Side-chain replacements in a minibinder against an HMA domain-containing protein

Our target is an HMA domain-containing protein from Bacteroidaceae, possibly a single domain of it.

Target sequence: MKRIGLLFLLAVALGSLNVSAKDMRKVIFKVQQMHCEMCEKKVKDNISFEKGLKKLDTDVKTRTVTIVYDADKTSVDKLKEGFAKFDYEAKVISDSPLKKKK

Starting minibinder, 94 residues: STLKIAKRGQDRMEGVLGEPDFHEDANDELKLQIGFLERMAKEYPEFKKFIKKLKKLLKKWEKNEKKSRKYYRKAMKVYAKAVKVVEKKEAANQ

Predicted complex (target, then binder):
């Protein structure tokens, strides 16, 4: 018991130290159902608080939703499931690392 | 429901306090919360004063990073009032 507890504590501490750097990504979805301002509001209201979402941008003219997300907390597939919760289908246009600022 | 969404936003705000990049994460999170209140302000006119308070708090912590946790905790209290407004209106609409 003592040896197992010590190893567990050390593993948790090392794991916590290693998660300080974030893996931020940007995904662009095509959401064909988002054809009006009411649809856009529905998207924003239902998706803004999805786990791991950091930034959200919508464009009704192109029917696209751009999400900056923490890849350690969520994924493209989980975000797609978030749209499905309110019966919207999101198709991936692109998904790439969000890395800039130097 | 609007209440369910609002409570998810409240839980997200609380989680940000534990993040290693607190200042950047808090800024992004507050912008999401303000956006939500702005979209609901037509239905919840009380939100206009809460939005004004949140925007003032965002300005204050941008000028003073050392006090950003203090201002963020104040922002959480303002948002909690917005959640209570939604809760009361949904109960009254039963």
């Amino acid at each position: 018991m003592k040896r197992i507890g010590l190893l567990f504590l050390l593993a948790v501490a090392l794991g916590s130290l290693n998660v300080s750097a974030k893996d931020m990504r940007k995904v662009i979805f095509k959401v064909q159902q988002m054809h009006c301002e009411m649809c856009e509001k529905k998207v924003k209201d239902n998706i803004s608080f999805e786990k791991g979402l950091k930034k959200l941008d919508t464009d009704v003219k192109t029917r696209t939703v751009t999400i900056v997300y923490d890849a350690d907390k969520t994924s493209v597939d989980k975000l797609k499931e978030g749209f499905a919760k309110f019966d919207y289908e999101a198709k991936v246009i692109s998904d790439s690392p969000l890395k800039k600022k130097k | 429901s609007t209440l369910k969404i609002a409570k998810r936003g409240q839980d997200r705000m609380e989680g940000v306090l534990g993040e290693p990049d607190f200042h950047e994460d808090a800024n992004d999170e507050l912008k999401l919360q303000i956006g939500f209140l702005e979209r609901m302000a037509k239905e919840y006119p009380e939100f206009k004063k809460f939005i004004k308070k949140l925007k003032k708090l965002l300005k204050k912590w941008e000028k003073n990073e050392k006090k950003s946790r203090k201002y963020y905790r104040k922002a959480m209290k303002v948002y909690a009032k917005a959640v209570k407004v939604v809760e009361k209106k949904e109960a009254a609409n039963q």

The site on the target runs from the helical residues Lys41, Lys44, Asp45 and Ser48, through a loop carrying Phe49 and Leu53, into a strand with Lys54 and Lys55. Lys22 and Lys73 join in from other loops. The binder meets this lysine-rich surface with its first two helices and the loop between them. All structures and binding changes here are computational predictions, not observations.

Would you call Thr2Ile, in the binder's first helix, a gain or a loss for binding?

Result: Seemingly neither; the prediction is a wash. Neither side chain holds a steady contact with the target. A salt bridge from binder Arg8 to target Glu50 disappears at no evident cost, and we keep Thr2.

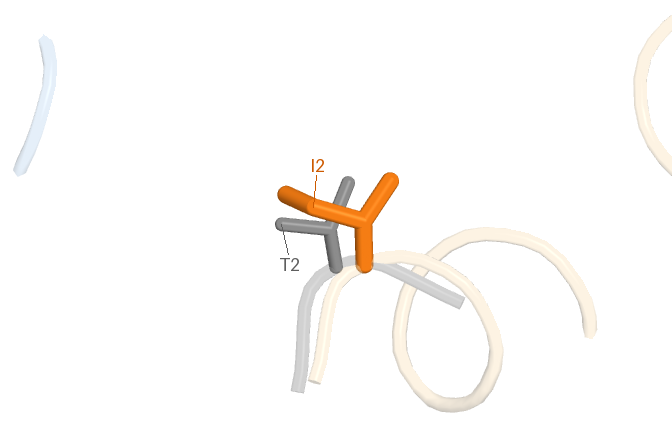
Thr2Ile, with the old side chain gray and the new one orange; target residues, blue in other close-ups, are too distant to appear. Only one of the repeated predictions is pictured each time, with dashes for its possible hydrogen bonds; the text counts only contacts that most of the models share.

Tighter or looser binding after Arg39Gln, in the second helix?

Result: Far looser, as modelled. Arginine lies against target Lys41 and Lys44, forms a salt bridge with Asp45 and hydrogen-bonds to Ser48. The mutant cannot be placed reliably on the target, but a shorter, neutral side chain presumably fails to sustain that network.

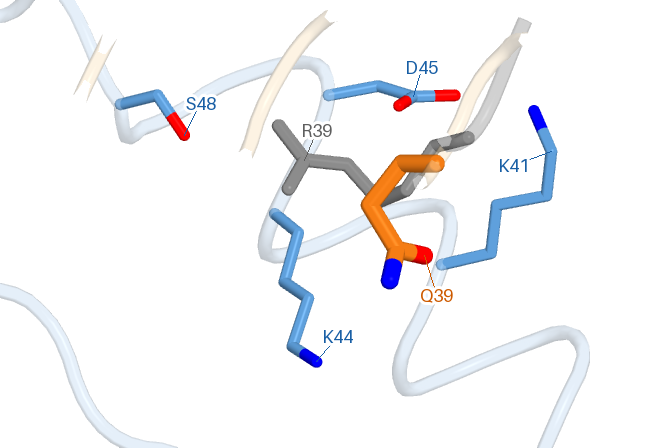
Arg39Gln with target Lys41, Lys44, Asp45 and Ser48.

How does Leu32Tyr, in the same helix, compare in affinity with the best design so far?

Result: Its predicted affinity falls far short. Leucine rests on target Leu53. Tyrosine also reaches Phe49 and Lys54 and hydrogen-bonds to the Ser48 backbone, but binder Asp28 loses touch with target Lys55, and binder Arg39 with target Lys41. The ring may be crowding its neighbours out of position.

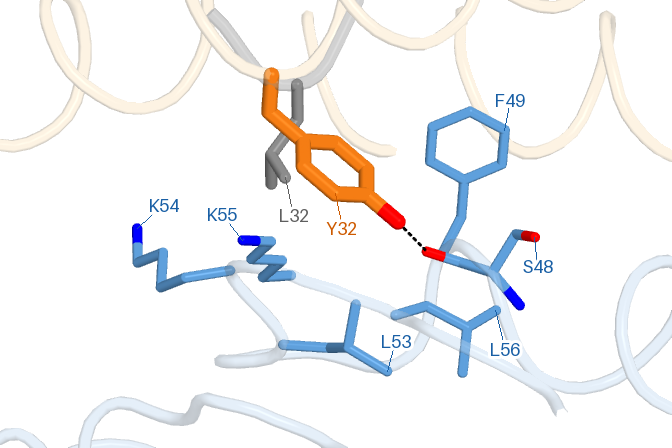
Leu32Tyr, with the old binder laid onto the new pose, near target Ser48, Phe49, Leu53 and Lys54.

Does Arg12Gln, in the first helix, make a better or a worse binder?

Result: A much worse one, by prediction. Arginine leans on target Phe49 and hydrogen-bonds to the backbone of Glu50 and Leu53. Glutamine yields no trustworthy complex; it probably lacks the reach to engage this loop.

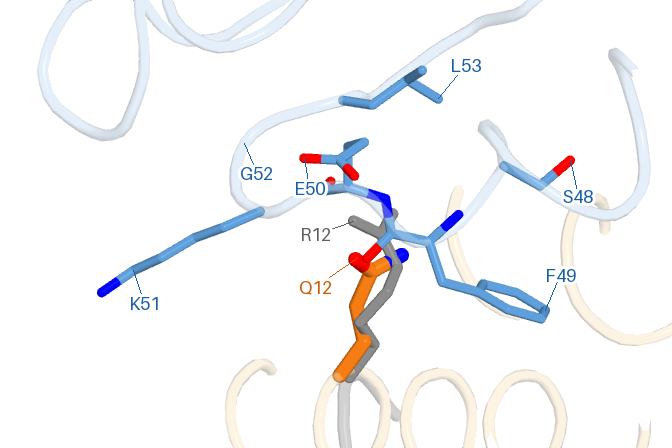
Arg12Gln beside target residues Ser48 through Leu53.

Is Arg39Lys a worse binder than the best design so far?

Result: Yes, it is predicted to bind far worse. Again no dependable binding arrangement emerges. Lysine preserves the charge yet fares badly, as glutamine does, which suggests that target Asp45 and Ser48 need arginine's broad guanidinium group with its several hydrogen-bond donors.

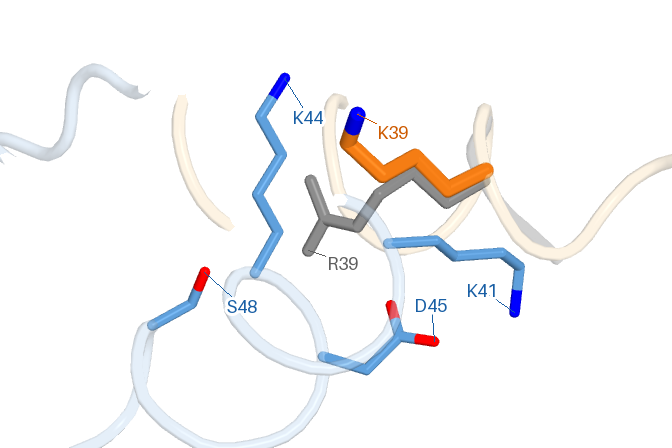
Arg39Lys, laid onto the earlier design's pose, with target Lys41, Lys44, Asp45 and Ser48.

Would adopting Glu29Arg, in the second helix, improve our design?

Result: Yes, a predicted improvement, and we carry it forward. Glutamate has no steady partner, whereas arginine hydrogen-bonds to the backbone of target Ser48. Other contacts shift too. Binder Arg8, Arg12 and Asp21 gain contacts with target Asn46, Lys51 and Lys22 respectively, while Arg12 loses its two backbone bonds and binder Asp28 leaves target Lys55. The new bond at position 29 therefore need not be the cause.

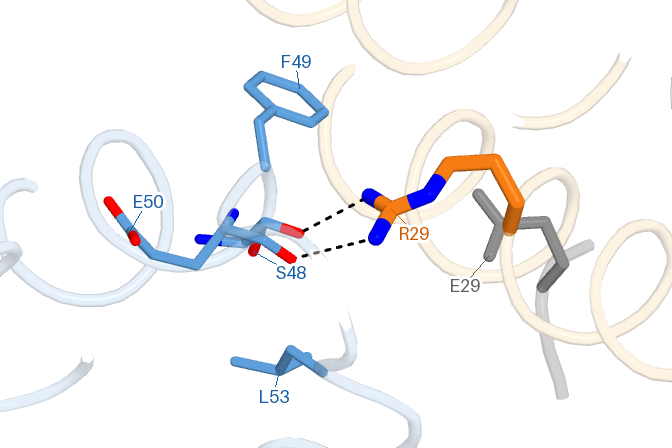
Glu29Arg with target Ser48, Phe49, Glu50 and Leu53.

In your view, is Arg29Met a gain or a loss?

Result: Seemingly neither, in the computed ranking. Methionine trades the bond to target Ser48 for contact with Phe49. Since both side chains serve, the advantage over glutamate may lie in shedding a negative charge near target Glu50 while engaging the target in either way. Arg29 stays.

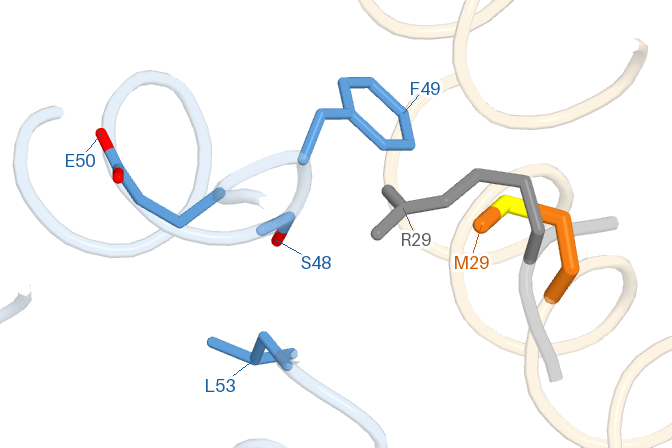
Arg29Met with target Ser48, Phe49, Glu50 and Leu53.

Tighter or looser after Ile5Trp, in the first helix?

Result: Much looser, according to the prediction. Isoleucine nestles against target Asp45 and Phe49. Tryptophan may be too bulky for that space, although without a credible model of its complex we cannot see how.

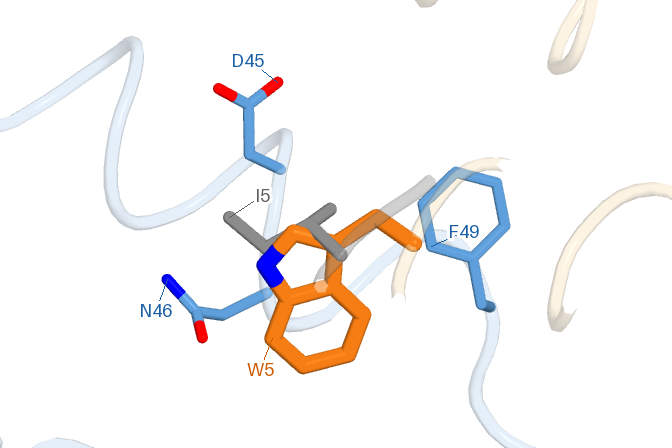
Ile5Trp with target Asp45, Asn46 and Phe49.

How does Ile5Tyr measure up to the best design so far?

Result: Its computed affinity is far lower. Tyrosine still touches target Phe49, and it exchanges Asp45 for packing and a hydrogen bond with Asn46. Meanwhile binder Arg8 loses its own bond to Asn46, and binder Asp21 its salt bridge to target Lys22. Both aromatic mutants point to a preference for something compact.

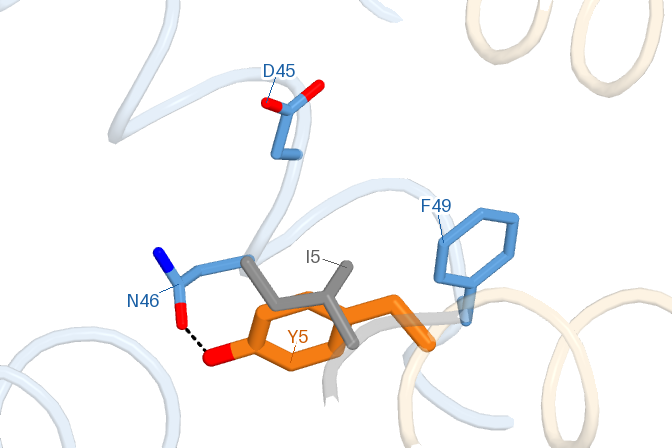
Ile5Tyr with target Asp45, Asn46 and Phe49.

One helical turn along, does Gly9Trp give a better or a worse binder?

Result: Neither; predicted binding stays comparable. Glycine only grazes target Phe49. Tryptophan covers Asp45, Ser48 and Phe49 and hydrogen-bonds to the Asp45 backbone. However, binder Ile5, Arg8 and Leu32 lose contacts with target Phe49, Asn46 and Leu53 respectively, so gains and losses plausibly cancel. We retain glycine.

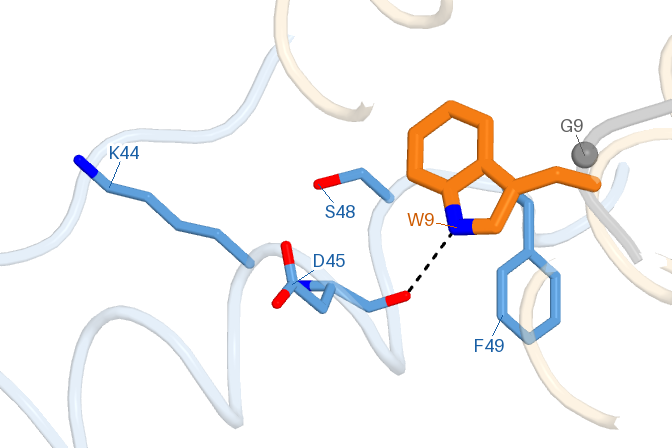
Gly9Trp with target Lys44, Asp45, Ser48 and Phe49.

Is the binder worse after Asp28Leu, in the second helix?

Result: Yes, far worse in modelled binding. In the best design so far, this aspartate touches target Lys54 and forms a salt bridge with it. Leucine lies against Leu53 and Lys54 but cannot pair with a charge. Binder Asp21 takes up Lys54 and releases target Lys73, while binder Arg12 and Glu24 also lose contacts. The disturbed charge pairing is a likely cost.

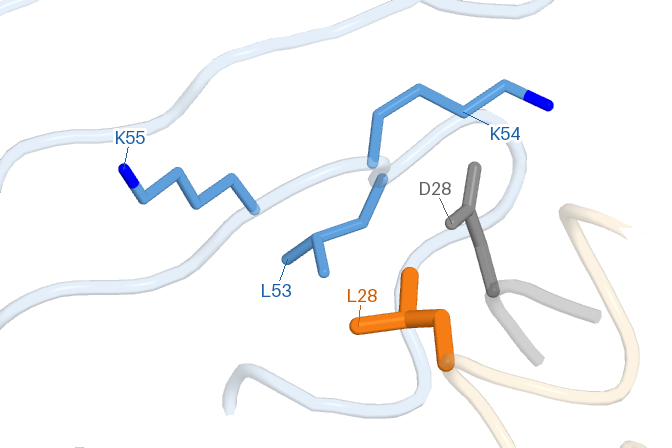
Asp28Leu with target Leu53, Lys54 and Lys55.

Would switching to Leu32Phe improve our hold on the target?

Result: No, a setback is predicted. Beyond leucine's contact with target Leu53, phenylalanine reaches Ser48, Lys54, Lys55 and Leu56, but a backbone hydrogen bond between binder Glu24 and target Lys54 is lost. As with tyrosine, a ring here seems to gain contacts at the expense of the surrounding fit.

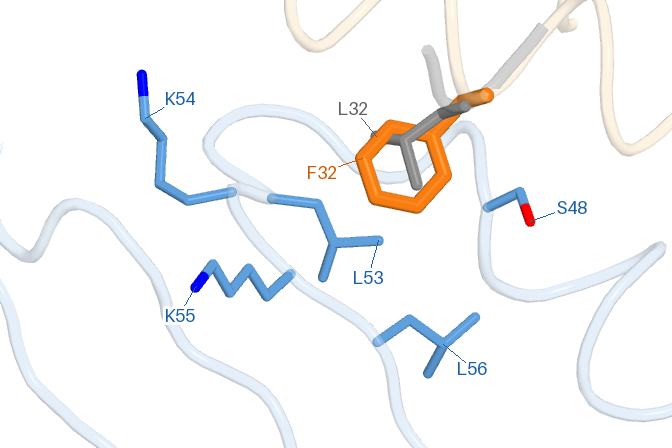
Leu32Phe with target Ser48 and Leu53 through Leu56.

Is Glu24Val, early in the second helix, a gain or a loss?

Result: Seemingly a large loss in predicted binding. Glutamate touches target Lys22, forms a salt bridge with it and makes that backbone bond to Lys54. Valine merely touches Lys22. The missing polar links probably matter, and valine's branched side chain is also generally less comfortable in a helix.

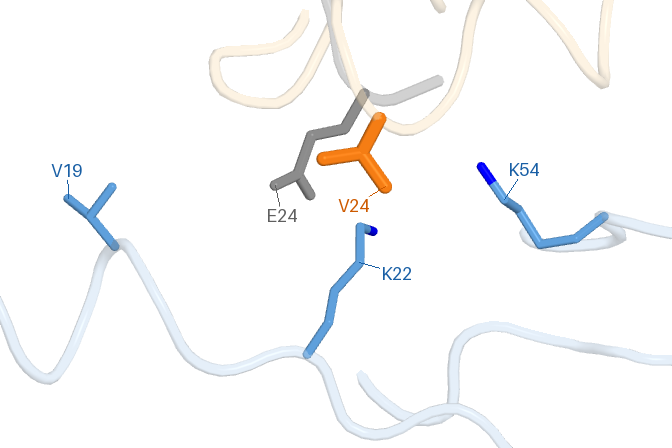
Glu24Val with target Val19, Lys22 and Lys54.

Tighter or looser after Met40Asn, farther along the second helix?

Result: Tighter, as modelled, and this becomes the best design so far. Methionine simply rests on target Lys41 and Asp45, while asparagine hydrogen-bonds to both. An amide, being both donor and acceptor, plausibly suits this oppositely charged pair. Binder Arg12 also gains a bond to the target's Phe49 backbone and binder Asp28 regains target Lys55, although binder Arg8 and Asp21 lose their links to target Asn46 and Lys73.

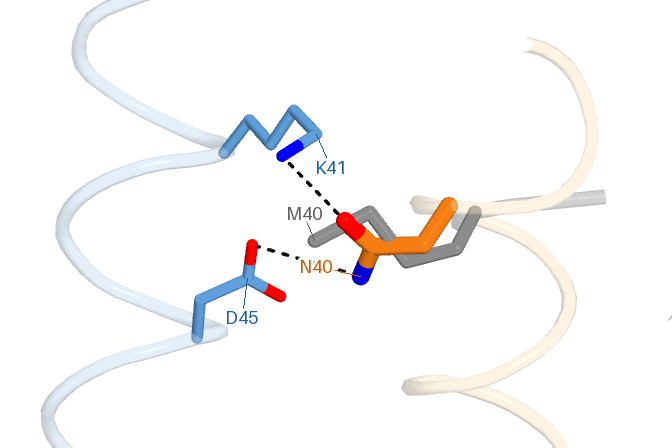
Met40Asn with target Lys41 and Asp45.

How does the affinity of Trp61Ser, in the third helix, compare?

Result: It is predicted to outperform the best design so far, so we keep it. Neither residue steadily touches the target, and the only new contact brings binder Glu19 near the like-charged target Asp70. The contacts do not explain this gain.

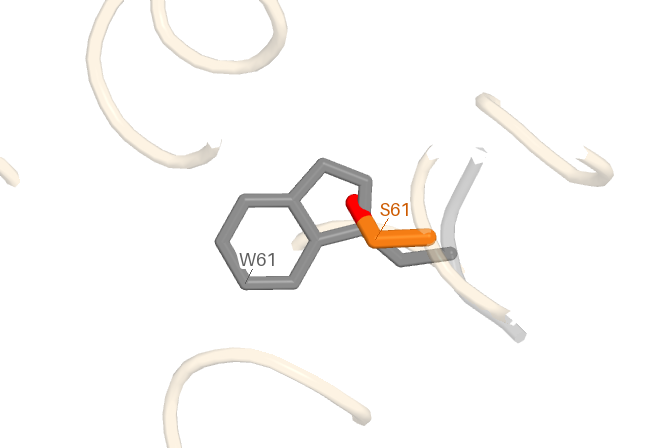
Trp61Ser, with no target residue near enough to be drawn.

Does Asn40His leave us with a better or a worse binder?

Result: Neither; computed binding is comparable, and Asn40 stays. Histidine touches and hydrogen-bonds to target Asp45 but lacks the bond to Lys41. Elsewhere, the salt bridge to target Lys22 passes from binder Asp21 to Glu19. The bond to Asp45, shared by asparagine and histidine, may be the more useful one.

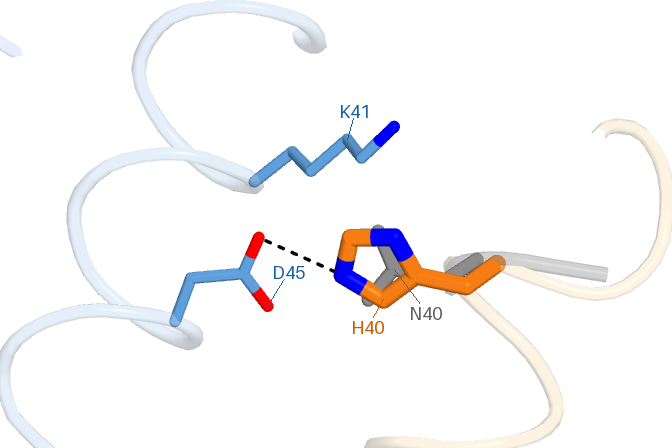
Asn40His with target Lys41 and Asp45.

The best design overall is Glu29Arg/Met40Asn/Trp61Ser. It is predicted to bind far better than the start, and its interface is modelled with confidence.

Final sequence: STLKIAKRGQDRMEGVLGEPDFHEDANDRLKLQIGFLERNAKEYPEFKKFIKKLKKLLKKSEKNEKKSRKYYRKAMKVYAKAVKVVEKKEAANQ

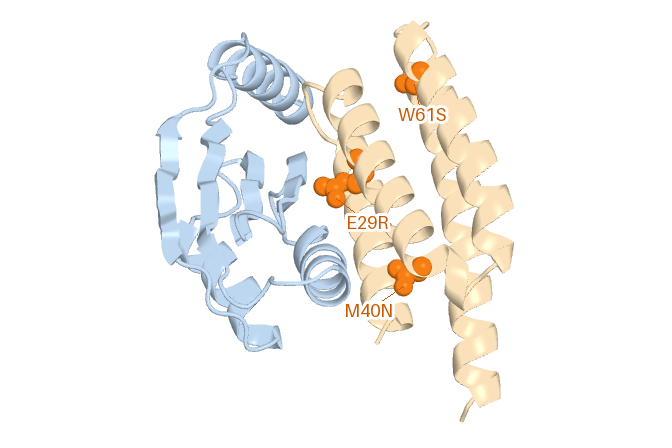
The final complex, with the target pale blue, the binder pale orange and the Glu29Arg/Met40Asn/Trp61Ser side chains as orange spheres.

What, then, does this target want? The predictions favor surrounding target Phe49 with binder Ile5, Arg8, Arg12, Gln33 and Phe36, and setting binder Leu32 on target Leu53. They favor arginine at binder position 12, reaching the target loop's backbone, and at 39, engaging target Asp45 and Ser48. Position 29 does well with methionine or arginine, the latter bonding to the backbone of target Leu53 in the final complex. Position 40 prefers a hydrogen-bonding partner for target Asp45, such as asparagine or histidine. Acidic residues early in the second helix suit the target's lysines, and serine is preferred to tryptophan at 61 for reasons unseen.

The predictions argue against aromatic rings at binder positions 5 and 32, glutamine at 12 or 39, lysine at 39, and hydrophobic replacements for the acids at 24 and 28. A side chain that touches more of the target should always be weighed against what its neighbours lose.